# A helical minibinder on a phage tail assembly protein

The target was a phage tail assembly protein from Mailhella, possibly one domain of it, and the binder was a 94-residue helical minibinder.

Target sequence: MNDVTPVTVTLNYPVQFGDELVTELKFTRRVRFSDMVDASAGALSMGDMARIIGRLTGQDRQVIMRLEGDDIARVMEAATPFLGSGRTTGE

Starting binder: SEEEERRVRRLVEEAERAIRRAQEVIREGGEGAEEIRRELRRFMERIVEEIRRLNPEATGVPRMLDSPDADDDLGQAIIQLQFLILLLLFLLSQ

Modelled complex:
């Protein structure tokens, strides 16, 4: 089975969510259709991106919406390999 | 620089027009999907180059394009390109 290489993003600006302080986001799986269902109807918004990233990291969308500073770009960049179909080209 | 910003915004506008054409292809039953999918991938490559120029540490983005001949549906390509556009515009606004 082809495994995706996990990516952990340690936040420069940890996010307080309820009583928890989120210090990192971890991507361990590629996107599924169900992760993108809310984005199927038109232009992709930053809110849609937050929803998708939340699902891929197991975090509430509001954690993603509260990212600060350079963490926004760092997390979006880290997410890009996980938005593919997961098809393996390799030998 | 202002020339680089203007170039990037023009590229984004071109890519957004291609996305609208791709969405129309889907609504019309998929005729021409291979041609527009290839066009979207070419835009993805151009946008990735601009992302890497603005943020040389964007190592994950090139892996998204490992398979140039994707059997993916057109909808997935649209979302991938939209994601890259949002990232590029965010980096440009820094």

Predictions supplied both the structures and the verdicts of tighter or looser binding here; nothing was measured.

## The site and the starting interface

The binding site was mostly helical and rich in nonpolar side chains: target residues Met36, Ala39, Met46, Met49, Ile52, Ala73, Met76 and Leu83, with Leu44 in a neighboring loop. Polar groups, including exposed backbone, lay around the edges.

Helix 4 of the binder supplied most of the starting contacts. Its Phe83, Leu86, Leu87 and Phe90 lay against the nonpolar surface, while Gln80 and Gln82 hydrogen-bonded through their side chains to the backbone of target Leu83 and Gly42. Ile79 touched target Met36. Elsewhere, binder Asn55 hydrogen-bonded to target Glu77, and binder Met64 sat against target Thr80.

## The binder loop near target Ser85 and Arg87

The first candidate carried p.Asp72Ser. With this substitution made, the binder was predicted to bind the target equally well, so the starting design stayed the best. Asp72, in a loop, had only grazed target Ser85 and Arg87, and Ser72 grazed Ser85 alone. Exchanging a charged residue for a small polar one probably mattered little because so little contact was at stake.

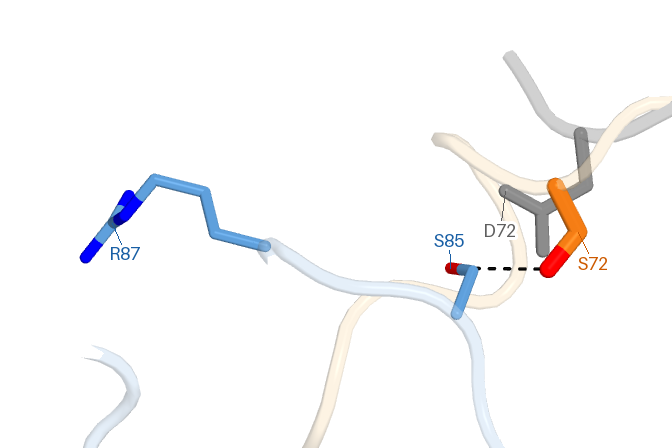
Close-up of p.Asp72Ser, with the old side chain in gray, the new one in orange and target residues Ser85 and Arg87 in blue. Each close-up shows one of several predicted models, with close polar atoms joined by dashes; only those that persist from model to model count as bonds in the text.

## Helix 4 beside target Met36 and Leu83

It was p.Ile79Phe that was evaluated next, and the result was predicted to be a far tighter binder than the best design so far. Ile79 had met only target Met36. Phe79 reached Met36, Ala39, Leu44, Ile52 and Leu83, and binder Leu86 gained contact with target Met76. The larger aromatic ring probably covered more of this nonpolar surface. The substitution was carried forward.

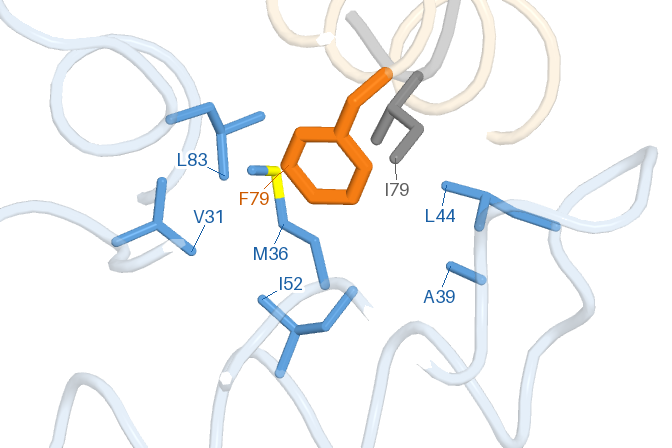
Close-up of p.Ile79Phe, with target residues Val31, Met36, Ala39, Leu44, Ile52 and Leu83.

The next candidate carried p.Gln76Arg. Per the model, it probably boosted affinity for the target, and it too was kept. Gln76 had made only marginal contacts at the site's edge. Arg76 lay against target Met36, Gly84 and Ser85, and its side chain hydrogen-bonded to the backbone of Leu83. Binder Val61 also came to rest on target Thr80. A longer side chain that could both cover Met36 and hydrogen-bond plausibly suited this mixed edge.

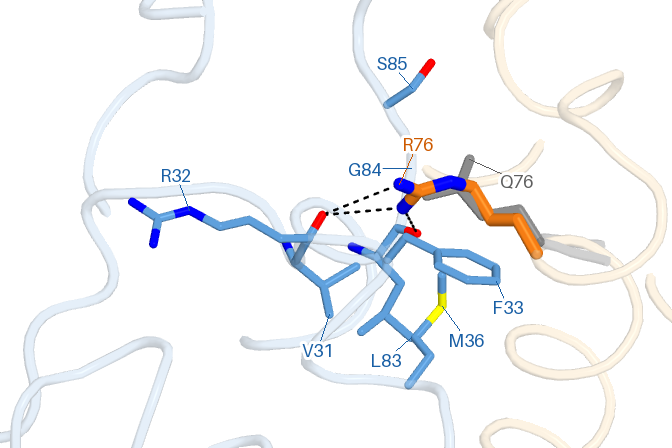
Close-up of p.Gln76Arg, with target residues Val31, Arg32, Phe33, Met36, Leu83, Gly84 and Ser85.

## Position 72 in the binder loop

With p.Asp72Glu, the overall complex seemed more loosely bound in the prediction, so the substitution was dropped. Asp72 had no lasting contact in the best design so far, whereas the Glu72 side chain hydrogen-bonded to the backbone of target Ser85. Binder Val61, however, lost its contact with target Thr80. That loss may have contributed, but the contacts don't settle why a design with an added hydrogen bond fared worse.

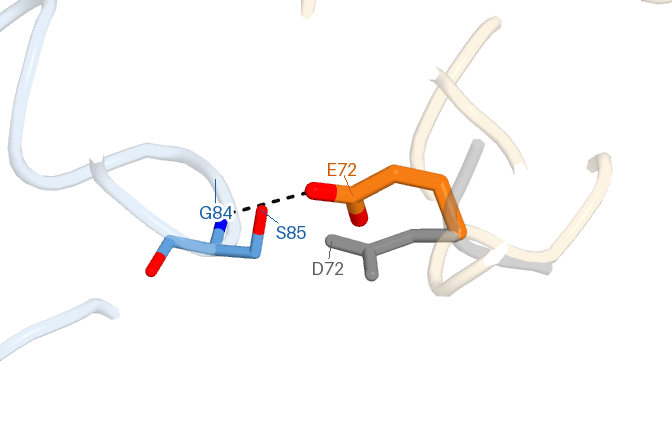
Close-up of p.Asp72Glu, with target residues Gly84 and Ser85.

## Helix 4 across the target's methionines and Ala73

The p.Leu86Lys variant showed far weaker predicted binding to the target and was not kept. Leu86 had nestled among target Leu44, Ser45, Met46, Met49 and Met76; Lys86 kept only Met49. New contacts formed elsewhere, including a hydrogen bond from the binder's Gln23 side chain to the backbone of target Ala39, but Phe83 lost Leu44 and Phe90 lost Met46. A positive charge was probably a poor fit for such a nonpolar pocket.

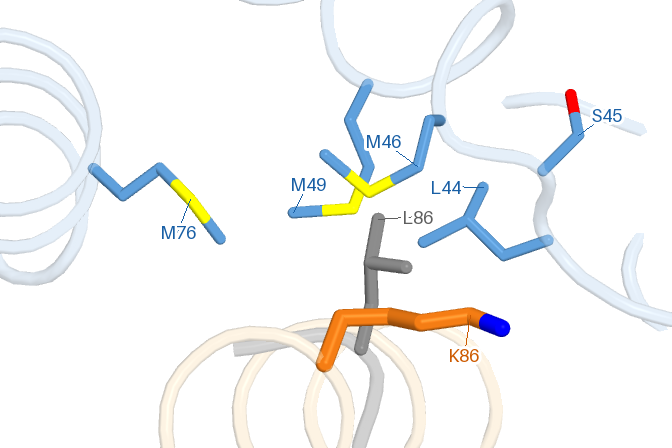
Close-up of p.Leu86Lys, with target residues Leu44, Ser45, Met46, Met49 and Met76.

The effect of p.Phe90Val on predicted binding was favorable, and the substitution was carried forward. Phe90 had covered target Met46, Ile72 and Ala73; Val90 kept Met46 and Ala73. Binder Leu87 and Leu91 both gained contact with Ala73, while Phe79 and Gln82 let go of Leu44, and Leu86 let go of Ser45. The smaller side chain may have made room for its neighbors to reach Ala73.

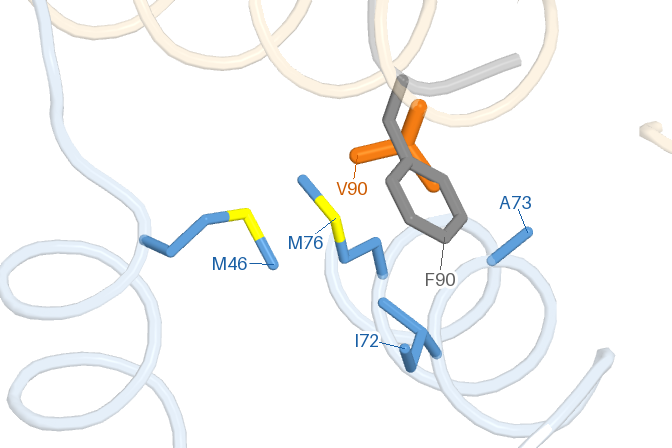
Close-up of p.Phe90Val, with target residues Met46, Ile72, Ala73 and Met76.

## The binder's 68–70 loop and helix 1

If p.Asp69Ser was made, the binder was predicted to bind equally well, leaving the best design unchanged. Neither Asp69 nor Ser69 held a lasting contact with the target. Val90 lost its contact with target Ala73, apparently without a predicted cost.

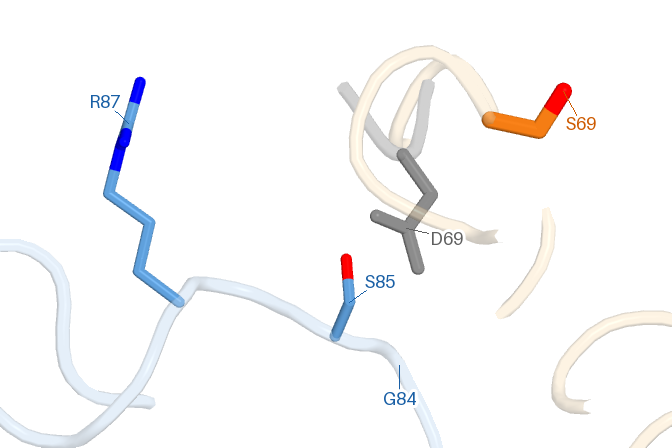
Close-up of p.Asp69Ser, with target residues Gly84, Ser85 and Arg87.

It was p.Pro68Ile that was evaluated next, and the candidate was predicted to be as tight a binder as the best design so far, which therefore stood. Pro68 had brushed target Arg87 and Thr88; Ile68 held neither. Binder Phe79 regained target Leu44. An added nonpolar side chain probably brought little here because it found no partner on the target.

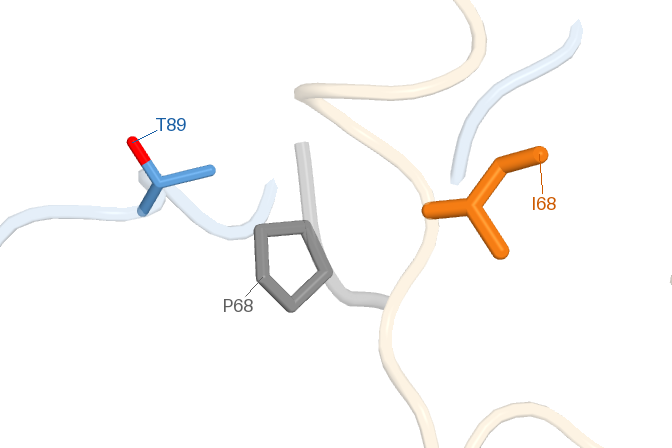
Close-up of p.Pro68Ile, with target residue Thr89.

In helix 1, p.Ala22Gly came next. Per the model, it probably did not alter affinity for the target, and it was not adopted. Neither residue touched the target, which fits the neutral result. Small shifts did appear elsewhere: binder Pro68 settled against target Thr88, and Gln82 against Leu44.

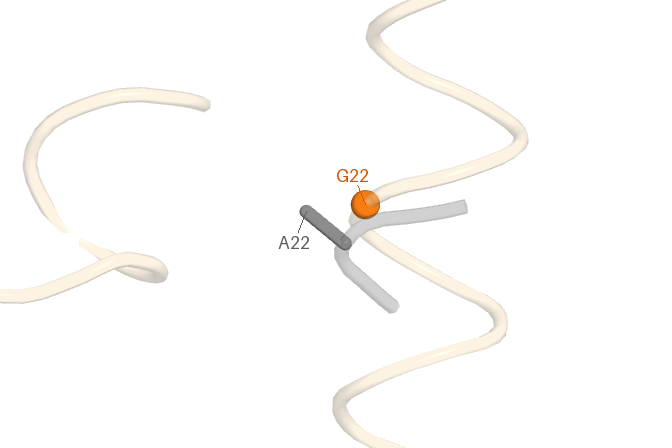
Close-up of p.Ala22Gly, where no target residue is close enough to be drawn.

With p.Pro68Leu, the overall complex seemed just as tightly bound by prediction, and the best design remained in place. Like Ile68, Leu68 gave up the slight contacts with target Arg87 and Thr88 and found no lasting replacement, while Phe79 again met target Leu44. Two different nonpolar side chains thus fared alike at this position.

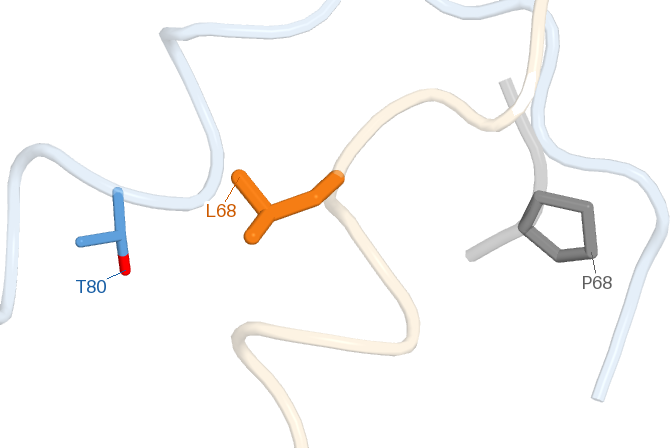
Close-up of p.Pro68Leu, with the old binder laid onto the new pose and target residue Thr80.

## Positions 86 and 76 on helix 4

The p.Leu86Met variant showed far weaker predicted binding to the target and was rejected. Yet Met86 kept all of Leu86's partners, target Leu44, Met46, Met49 and Met76, and added Ser45. Binder Phe79 and Gln82 gained Leu44, while Val90 lost Met46. The contacts do not explain so large a drop.

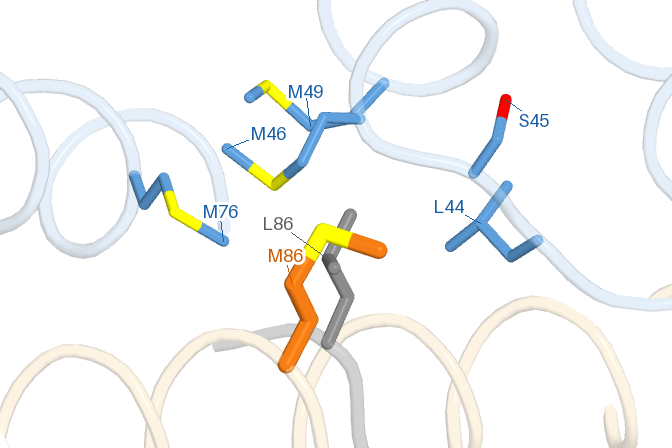
Close-up of p.Leu86Met, with target residues Leu44, Ser45, Met46, Met49 and Met76.

The effect of p.Arg76Gln on predicted binding was neutral, and Arg76 stayed in the best design. Gln76 held on to target Ser85 but gave up Met36, Gly84 and the hydrogen bond to the backbone of Leu83. Arginine had been favored over glutamine here before p.Phe90Val was present; in this later setting its extra contacts brought no clear predicted advantage.

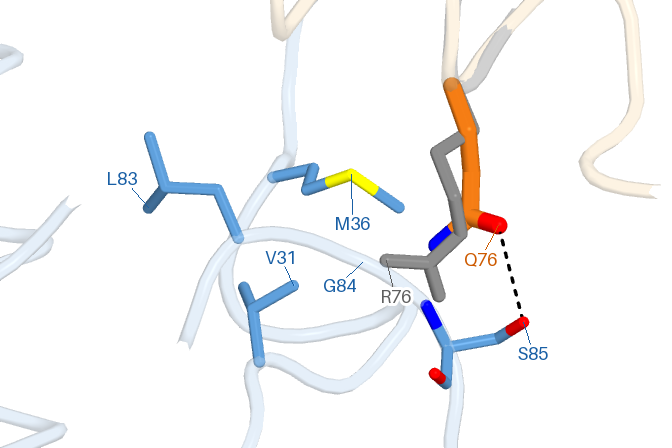
Close-up of p.Arg76Gln, with target residues Val31, Met36, Leu83, Gly84 and Ser85.

## Helix 3 and the adjoining loop

If p.Arg63Ser was made, the binder was predicted to bind equally well, and the best design was unchanged. Arg63, on helix 3, had rested against target Pro81, a contact that the shorter Ser63 could not keep. Binder Phe79 gained Leu44, which may have offset the loss.

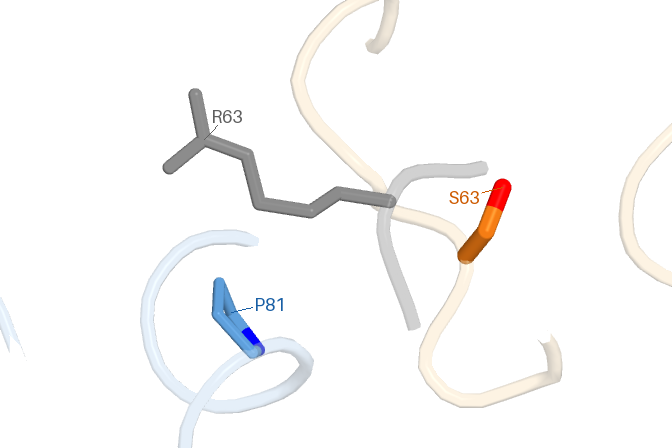
Close-up of p.Arg63Ser, with target residue Pro81.

It was p.Ala70Thr that was evaluated next, and the candidate was predicted to be as tight a binder as the best design so far, which was retained. Ala70 had only skimmed target Arg87, and Thr70 made no lasting contact. Binder Phe79 and Gln82 both gained target Leu44, with no clear predicted benefit.

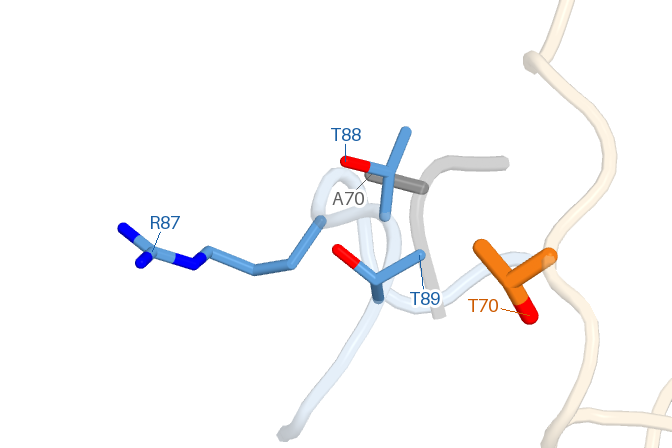
Close-up of p.Ala70Thr, with the old binder laid onto the new pose and target residues Arg87, Thr88 and Thr89.

## Helix 4 along target Gly42–Met49

The next candidate carried p.Gln82Tyr. Per the model, it probably lowered affinity for the target by a large margin, and it was discarded. Gln82's side chain had hydrogen-bonded to the backbone of target Gly42. Tyr82 lost that bond and lay against Ala43 and Leu44 instead, while binder Leu86 lost target Met49 and Met76. The bulkier aromatic side chain probably disturbed the neighboring nonpolar contacts.

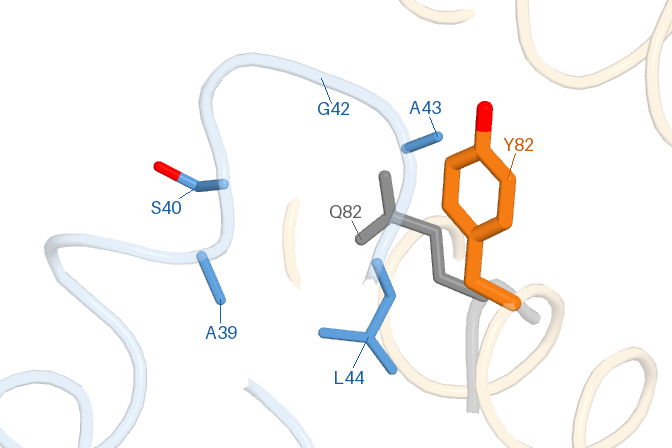
Close-up of p.Gln82Tyr, with target residues Ala39, Ser40, Gly42, Ala43 and Leu44.

With p.Leu86Ile, the overall complex seemed more loosely bound in the prediction, so Leu86 was retained. Ile86 still met target Leu44 and Met76 but lost Met46 and Met49. Binder Phe79 and Gln82 gained Leu44, which evidently did not compensate. Isoleucine's different shape probably filled this pocket less completely.

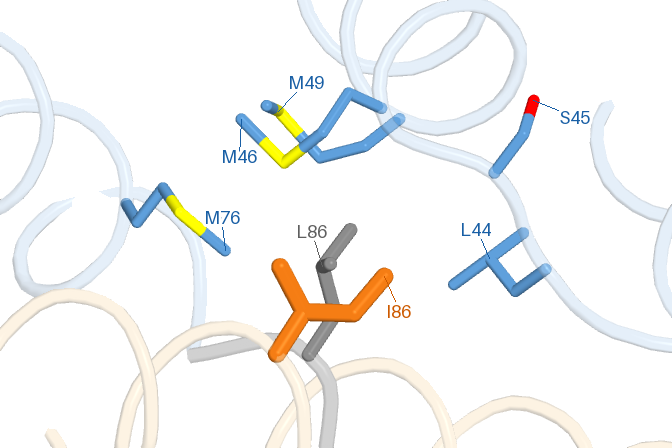
Close-up of p.Leu86Ile, with target residues Leu44, Ser45, Met46, Met49 and Met76.

## The final design

The overall best was the design carrying p.Ile79Phe, p.Gln76Arg and p.Phe90Val, predicted to bind far better than the starting binder.

Final binder: SEEEERRVRRLVEEAERAIRRAQEVIREGGEGAEEIRRELRRFMERIVEEIRRLNPEATGVPRMLDSPDADDDLGRAIFQLQFLILLLLVLLSQ

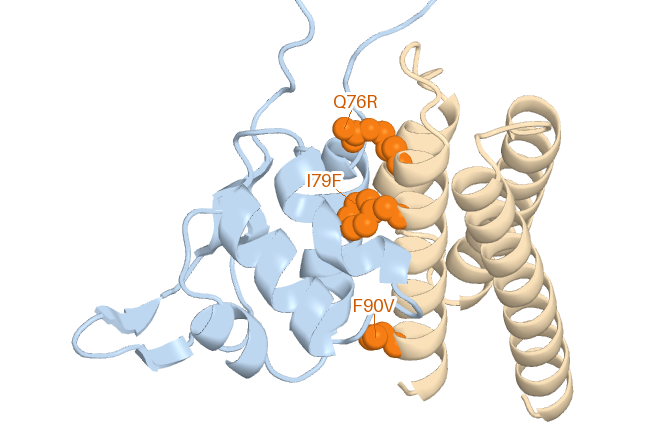
The whole final complex, with the target in pale blue, the binder in pale orange and the side chains that differ from the start as orange spheres.

## What this target wants from a binder

The predictions favor a mostly nonpolar helix 4 laid across the target's methionines, Leu44, Ala73 and Leu83. Position 79 wants a large aromatic side chain: phenylalanine greatly outperformed isoleucine. Position 86 wants leucine; lysine, methionine and isoleucine all fared worse, so even a nonpolar replacement is risky. At position 90, valine was favored over phenylalanine, so bigger is not always better.

Polar side chains matter at the rim. Glutamine at 82 is worth keeping for its hydrogen bond to the backbone of target Gly42, and tyrosine there is best avoided. Arginine at 76 helped when introduced, but glutamine later did about as well, so that preference is uncertain. Binder Phe83, Leu87, Gln80 and Asn55 also contact the target, but no substitution tested them.

The loop from 68 to 70, along with positions 22 and 63, tolerated the changes tried. Position 72 accepted serine in the starting design, but glutamate later fared worse despite its new hydrogen bond. An added contact alone is therefore no guarantee of tighter predicted binding.